Engineer: The target is the Thil AANH domain-containing protein from Archaea.

Target sequence: MPPGVEGRVVALFSGGVDSAVASWMMMRRGCEVIPVHLDPGDFGAGEGIERAEEVASFLQRYQRNFKLKIIDHSEFLTDLIHLLRSVRLERYTCLLCKRRMYRIAEEVAREVKARGIVTGESLGQVASQTLDNLFVLDQAVNIPVFRPLIGFDKNEIEGWARGIGLYEICVSTENRCLAAPRRPSTRGDLEKILDLEQRLYGDRRQNHENG

Starting minibinder sequence: MARRRRAVRERKARAEEVVMRQFEYFEFLMEMQESPGEPPVFNEEFLARFRKNALRAAEKELRAVDRRARRR

Folding the sequences together gives this model.
């Protein structure tokens, strides 16, 4: 039997090594993991959905009902890139993209009565994965964000992936977002980010009129 | 000055919050029953290593903040 609702979590599941190992760890702890793949559309390079589905299929040996929920993310990315270019703040692209991904995962978590979301983020592996940025990401949602890999380095994470037979499936030559800036922000400014989001979501709210 | 010292304290508090939240979440996970059939992943050795590594990583980042504050 899969874990009950009490142990249910929603995973942000790219299909890369980090998201796969994080999901596996939560499964081994007894959680039921609901994987959400946010499809960047044309902004994705490589085998996006296909790799994520292959990795998810492998993980079904640990949780039989591990099937991707695929959600289109390309329209948001288009709006985000347009806005950030207009104000020359492209360095915030990935941070704002991730804050939106967190909010989508929170929405799914409400629908499936999950206790939190799971990410594969860890400190210090890439310049943009800093405590400042993780704090800014946490402020996007009101639900727990589990980061089982936060203190582990790439070698340790890949070691787990190899140990369970997952590494070869997750490896690709290069897998990056084509919208990513050359110099992403390492110190998210929460006030500036909130202002940018008000402009992104305010445009959508204007179509609904204030009630 | 005082404004710079306050900014450093705020960043330290935010860093501590991020890390402490993860400890709280792992305590919750340790109360759950592990899946059968495989060796346990979240044992006491794992948790000790998680805490040590997370605190070390946070300390390293806060040292960089302190260095920038001293240089003006």

Analyst: All structures and outcomes here are a structural model's predictions, plausible but unverified by measurement.

Engineer: Are Phe42 to Met and Ala57 to Gln in the starting binder bad news for binding?

Analyst: No, good news: predicted binding rises. In the binder's loop, Met42 keeps phenylalanine's contacts with target Met25 and Arg29 and also reaches Pro148, perhaps because it is more flexible. In helix 2, Gln57 rests against target Leu123, as alanine did. Neither replacement is tested alone, and both carry forward into the template, meaning the best design so far.

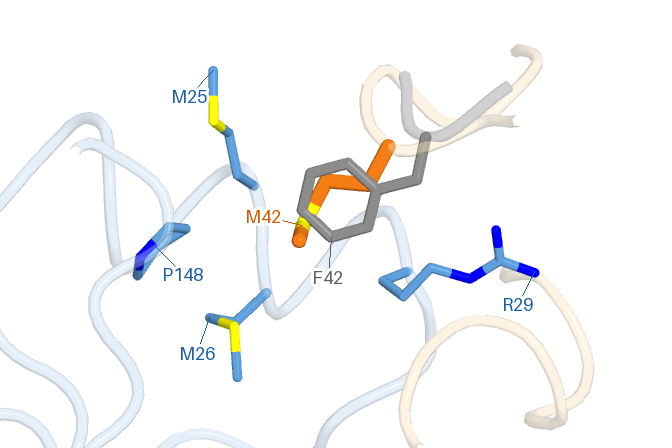
Phe42 to Met, with the old side chain gray, the new one orange, and target Met25, Arg29 and Pro148 blue. Throughout, dashed lines are the polar contacts of just the one model drawn; the discussion ignores those that don't recur across predictions.

Engineer: Should Phe50 to Ile with Glu61 to Gln be considered a gain-of-binding candidate?

Analyst: No, it loses a great deal of predicted binding. In helix 2, Phe50 covers target Pro148, Ile150 and Phe152, while the smaller isoleucine reaches only Phe152. Further along, Gln61 preserves glutamate's contacts with target Thr130 and Leu131. Thinner hydrophobic packing is a plausible cause, though binder Glu34 also loses its salt bridge to target Arg29. The template stays.

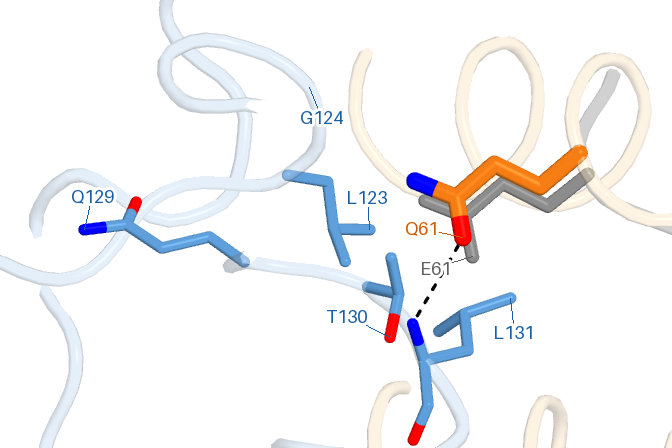
Glu61 to Gln beside target Leu123, Thr130 and Leu131.

Engineer: So if I introduce Leu29 to Glu and Asn53 to Thr, does binding go down?

Analyst: Yes, it is predicted to drop sharply. The model cannot place this binder reliably, so only the old contacts offer clues. In helix 1, Leu29 lies against target Met26 and Phe146, where burying a charge would probably be costly. In helix 2, Asn53 hydrogen-bonds to the backbone of target Gly151, which threonine might not reach. Neither replacement is kept.

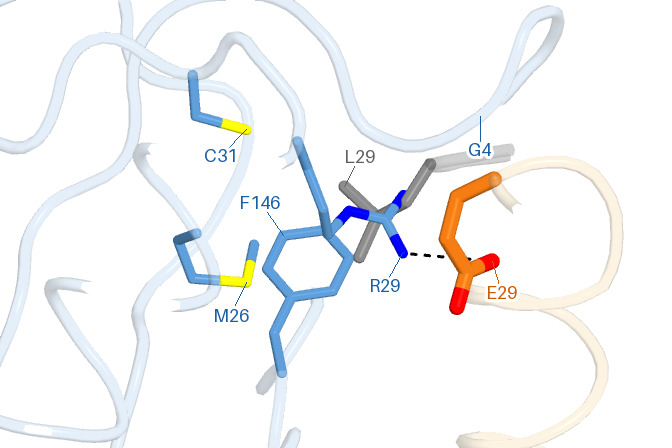
Binder Leu29 to Glu, with target Met26, Arg29 and Phe146.

Engineer: Explain whether Glu34 to Ile with Pro40 to Ala gains or loses affinity compared with the template.

Analyst: Neither; predicted affinity is about the same. Both loop positions touch target Arg29 in the template. Ile34 still does, without glutamate's salt bridge, while Ala40 only grazes target Arg28 and Arg29. The bridge and the proline therefore seem dispensable here, but the template is unchanged.

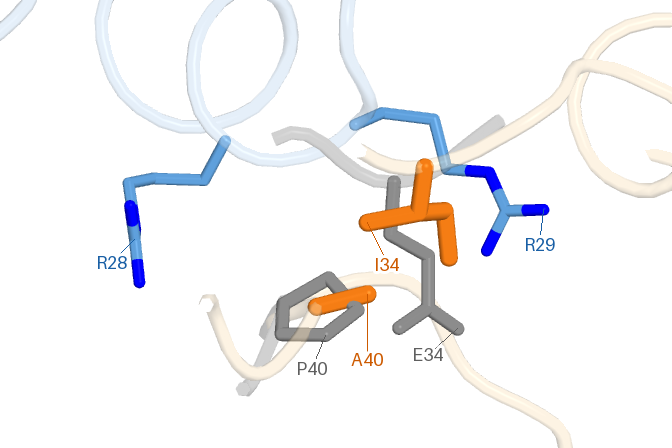
Glu34 to Ile and Pro40 to Ala near target Arg28 and Arg29.

Engineer: Real talk, are Gln22 to Glu and Tyr25 to Asn bad news for binding?

Analyst: Yes, modelled binding suffers. In helix 1, Gln22 hydrogen-bonds to the backbone of target Val145 and Arg147. Glutamate, lacking the amide's donor, forms a salt bridge with Arg147 instead. Tyr25 spans target Pro144, Val145 and Phe146, whereas Asn25 bonds to the Val145 backbone and packs only against Phe146. The new polar contacts apparently fail to repay the losses, so the template stands.

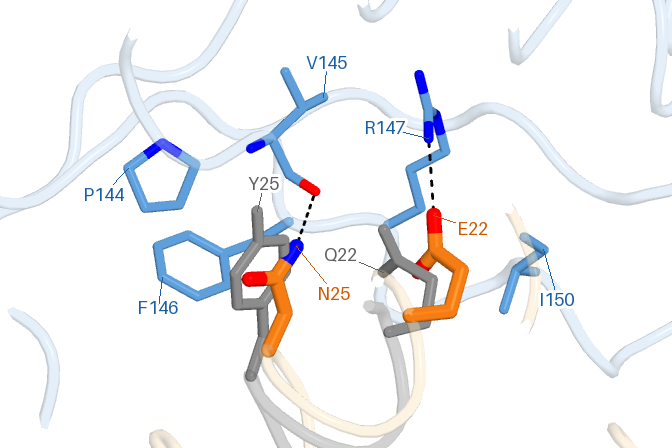
Gln22 to Glu and Tyr25 to Asn, with target Pro144, Val145, Phe146 and Arg147.

Engineer: Does Glu38 to Met with Phe50 to Glu count as a gain-of-binding candidate?

Analyst: No, computed binding is far weaker. In the loop, Met38 trades a backbone hydrogen bond with target Arg28 for contact with Gly30. Glu50 keeps target Phe152 and pairs with Arg29, but leaves Pro148 and Ile150, and the binder shifts. As with isoleucine, poorer coverage of that hydrophobic patch may be responsible. Both replacements are dropped.

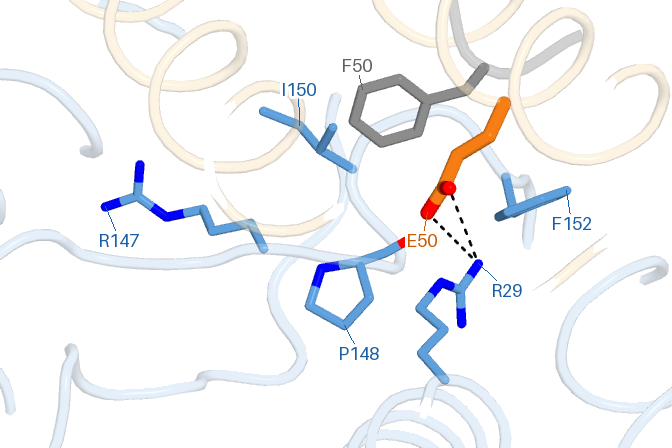
Phe50 to Glu among target Arg29, Pro148, Ile150 and Phe152.

Engineer: If I introduce Gln33 to Glu and Met42 to Phe, does binding go down?

Analyst: Yes, it drops in the prediction. Loop position 33 hardly meets the target with either side chain. Restoring Phe42 adds contact with target Arg28 but gives up Pro148 and the backbone hydrogen bond with Arg29. This suggests methionine fits better, although the added charge at 33 could contribute. The template keeps Gln33 and Met42.

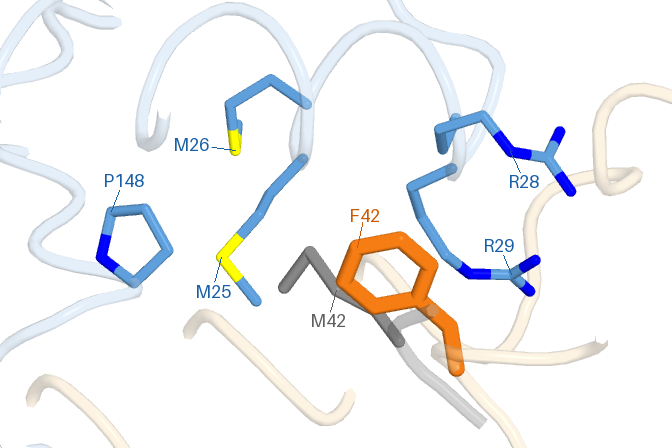
Met42 to Phe beside target Met25, Arg28, Arg29 and Pro148.

Engineer: Does Val18 to Phe with Asn53 to Met gain or lose affinity against the template?

Analyst: It loses predicted affinity. In helix 1, Val18 nestles against target Leu131, Leu134 and Phe135. Phenylalanine leaves Phe135 and extends to Asp138, Arg147 and Ile150, while binder Ala15 loses target Leu131, so the ring may be too bulky. Met53 still touches target Gly151 but lacks asparagine's hydrogen bond. Either could matter, and neither is kept.

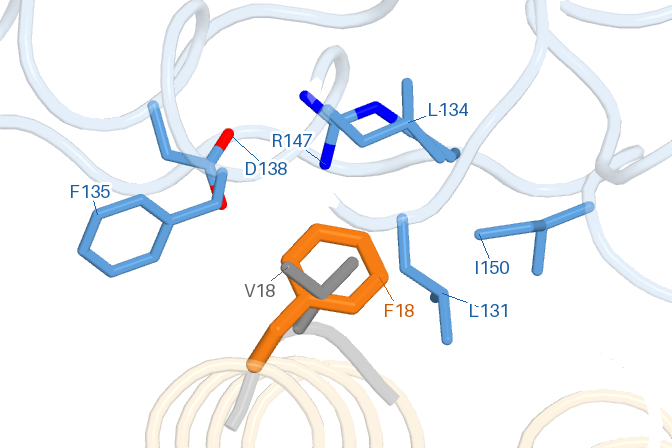
Val18 to Phe, with target Leu131, Leu134, Phe135 and Asp138.

Engineer: Do Gln22 to Phe and Tyr25 to Phe spell trouble for binding?

Analyst: Yes, binding is expected to suffer. Phe22 touches target Leu123 and Ile150 but cannot make glutamine's hydrogen bonds. Phe25 keeps target Phe146 while exchanging Pro144 and Val145 for Met26 and Pro148, and binder Leu29 loses target Met26 and Phe146. Extra hydrophobicity seems a poor substitute for the original fit, so the template remains.

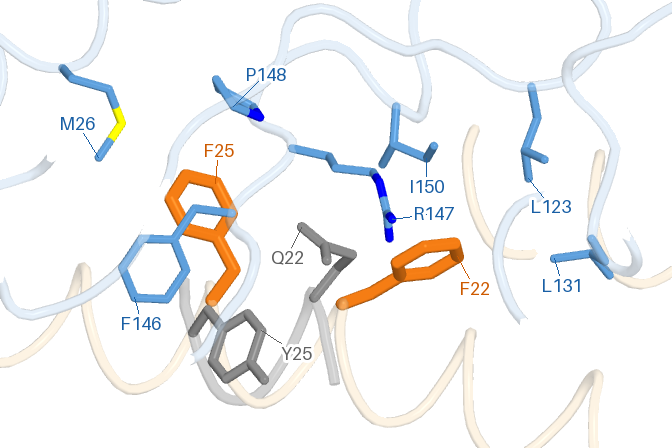
Gln22 to Phe and Tyr25 to Phe, with target Met26, Leu123, Phe146 and Ile150.

Engineer: Should Tyr25 to Asn with Met30 to Gln be considered a gain of binding?

Analyst: No, the predicted loss is large. Asn25 stays against target Pro144 and Phe146 and bonds to the Val145 backbone, but offers less surface than tyrosine's ring, which may hurt. In helix 1, position 30 only brushes target Arg29 before and after. These contacts don't explain the size of the loss. The candidate is set aside.

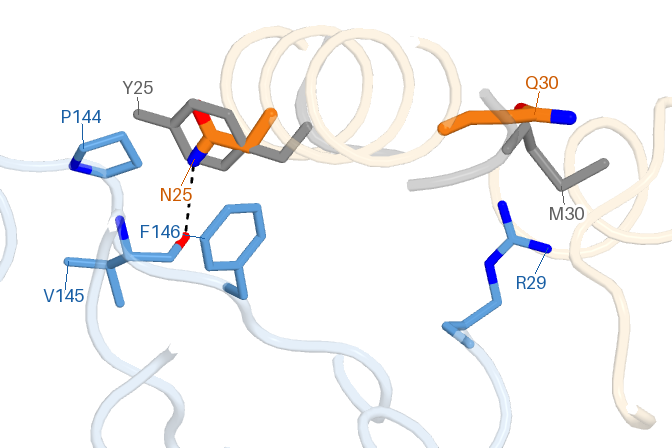
Tyr25 to Asn and Met30 to Gln near target Arg29, Pro144, Val145 and Phe146.

Engineer: So if I introduce Met32 to Leu and Ser35 to Arg, does binding go down?

Analyst: No, predicted binding goes up. In the loop, Ser35 simply leans on target Arg28. Arg35 adds hydrogen bonds to the backbone of target Met27, Arg28 and Cys31 and touches Gly30. Its length and hydrogen-bond donors plausibly suit the carbonyls at this target helix end. Leu32 keeps most of methionine's contacts, swapping target Gly30 for Glu6. The credit can't be divided, and both join the template.

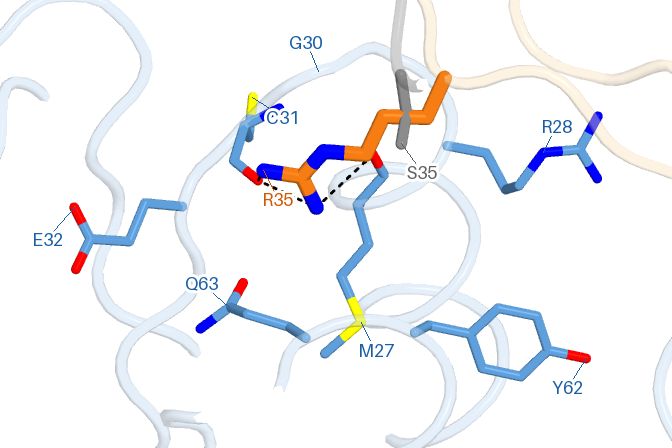
Ser35 to Arg beside target Met27, Arg28, Gly30 and Cys31.

Engineer: Explain whether Pro36 to Phe with Phe46 to Arg gains or loses affinity compared with this template.

Analyst: It loses much of its modelled affinity. In helix 2, Phe46 sits against target Met25, Phe152 and Trp160. Arginine retains only Phe152 and forms a salt bridge with target Glu156. Loop residue Pro36 scarcely touches the target, whereas Phe36 reaches its Pro3 and Glu6. The binder shifts, possibly because it has lost a hydrophobic anchor. Neither replacement carries forward.

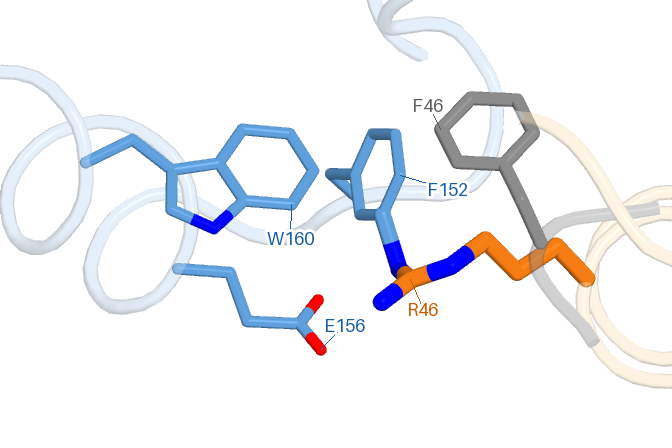
Phe46 to Arg, with the old binder laid onto the new pose, near target Phe152, Glu156 and Trp160.

Engineer: Is Gln33 to Glu together with Phe46 to Arg bad news for binding?

Analyst: Yes, predicted binding suffers badly. No dependable bound arrangement emerges, so the new contacts are unknown. Since Gln33 only skims target Arg29 and Gly30, removing Phe46 from its hydrophobic patch is the likelier cause. The template holds.

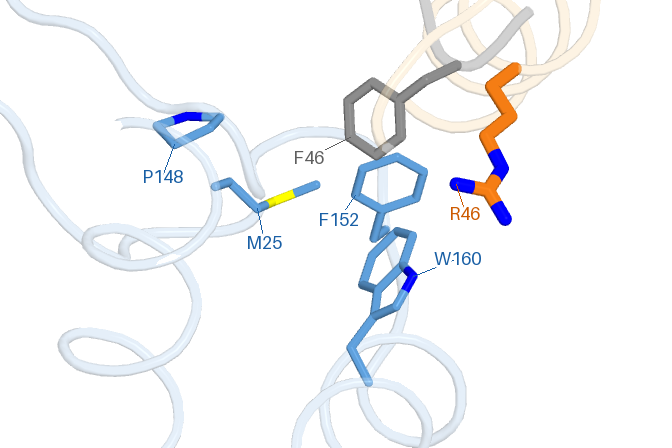
Phe46 to Arg, with target Met25, Phe152 and Trp160.

Engineer: Would Val41 to Ile with Phe46 to Arg be a gain-of-binding candidate?

Analyst: No, it loses heavily in computed binding. In the loop, Val41 contacts target Trp24, Met25, Arg28 and Trp160, while Ile41 merely grazes Phe152. Arg46 again pairs with target Glu156 and leaves Met25 and Trp160. The whole binder shifts, so isoleucine itself may not be at fault. Both are discarded.

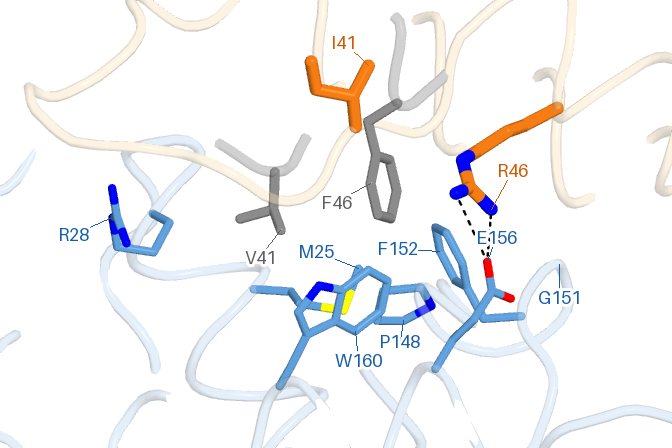
Val41 to Ile and Phe46 to Arg, with target Met25, Arg28, Phe152, Glu156 and Trp160.

Engineer: If I combine Phe28 to Trp with Phe46 to Arg, does binding go down?

Analyst: Yes, it is predicted to fall steeply. In helix 1, Phe28 has no consistent target contact, while Trp28 reaches target Gly7, Cys31, Arg115 and Phe146. However, binder Leu29 loses target Phe146, and Arg46 keeps only target Trp160. Arginine at 46 fares poorly with every partner replacement, which strongly suggests the phenylalanine matters. The template is retained.

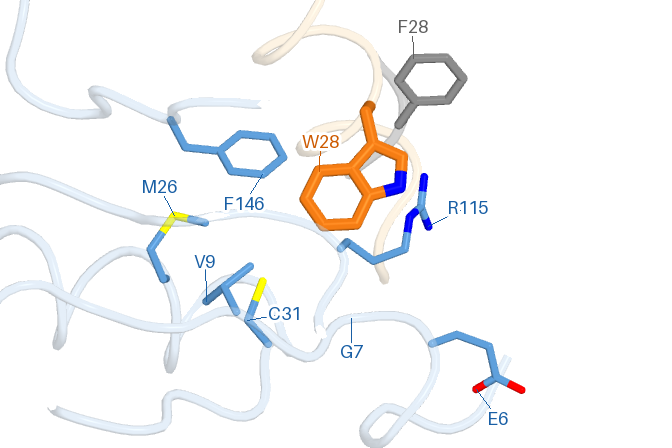
Binder Phe28 to Trp among target Gly7, Cys31, Arg115 and Phe146.

Engineer: Does Met30 to Gln with Met42 to Leu gain or lose affinity relative to the template?

Analyst: It loses predicted affinity by a wide margin. Gln30 exchanges packing against target Arg29 for a backbone hydrogen bond with it. Leu42 keeps target Arg29 and Pro148 but loses Met25 and its own backbone hydrogen bond with Arg29. Branched leucine may fit less well, yet Gln30 also accompanies the large loss with Asn25, so either could be responsible. Neither is adopted.

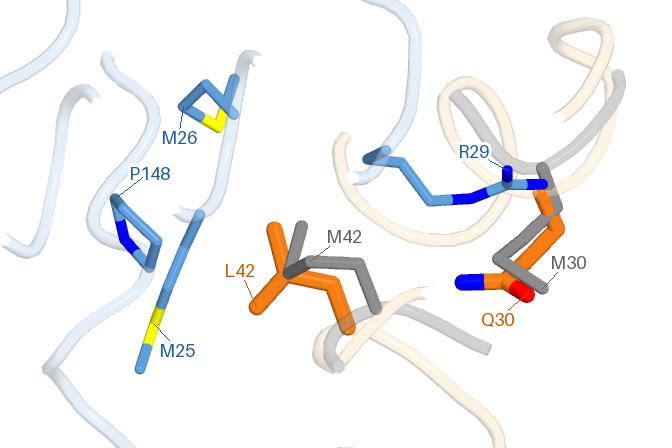
Met42 to Leu and Met30 to Gln beside target Met25, Arg29 and Pro148.

Engineer: Which design comes out best overall?

Analyst: The one carrying Met32 to Leu, Ser35 to Arg, Phe42 to Met and Ala57 to Gln. It is predicted to bind far better than the start, with a confidently modelled interface.

Final sequence: MARRRRAVRERKARAEEVVMRQFEYFEFLMELQERPGEPPVMNEEFLARFRKNALRQAEKELRAVDRRARRR

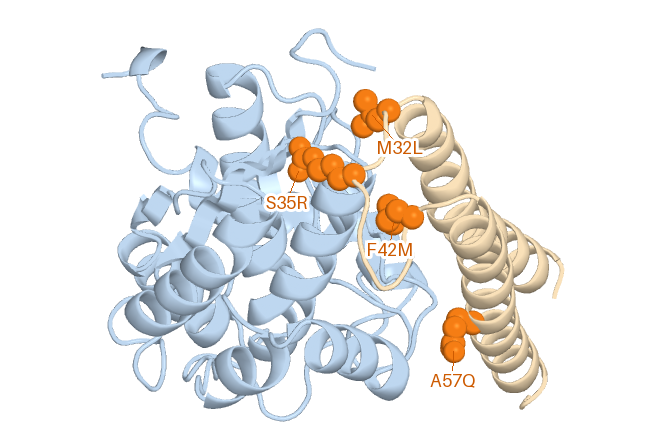
The final complex, with the target pale blue, the binder pale orange and side chains that differ from the start as orange spheres.

Engineer: What does this target want from a binder?

Analyst: The replacements come in pairs, so each position's preference is an inference. The predictions favor aromatic rings at binder positions 46 and 50, covering target Met25, Pro148, Ile150, Phe152 and Trp160. Along helix 1, they favor compact Val18 against target Leu131 and Phe135, the Gln22 amide bonding to the target backbone, and Tyr25 and hydrophobic Leu29 around target Phe146. In the loop, they favor flexible Met42, and Leu32 together with Arg35, which hydrogen-bonds to the backbone around target Arg28. Binder positions 34 and 40 appear tolerant.

The predictions argue against charges at binder positions 29, 46 and 50, a bulky ring at 18, shrinking the side chain at 25 or 50, and possibly glutamine at 30. They favor keeping hydrophobic coverage and backbone hydrogen bonds over trading either for a new salt bridge.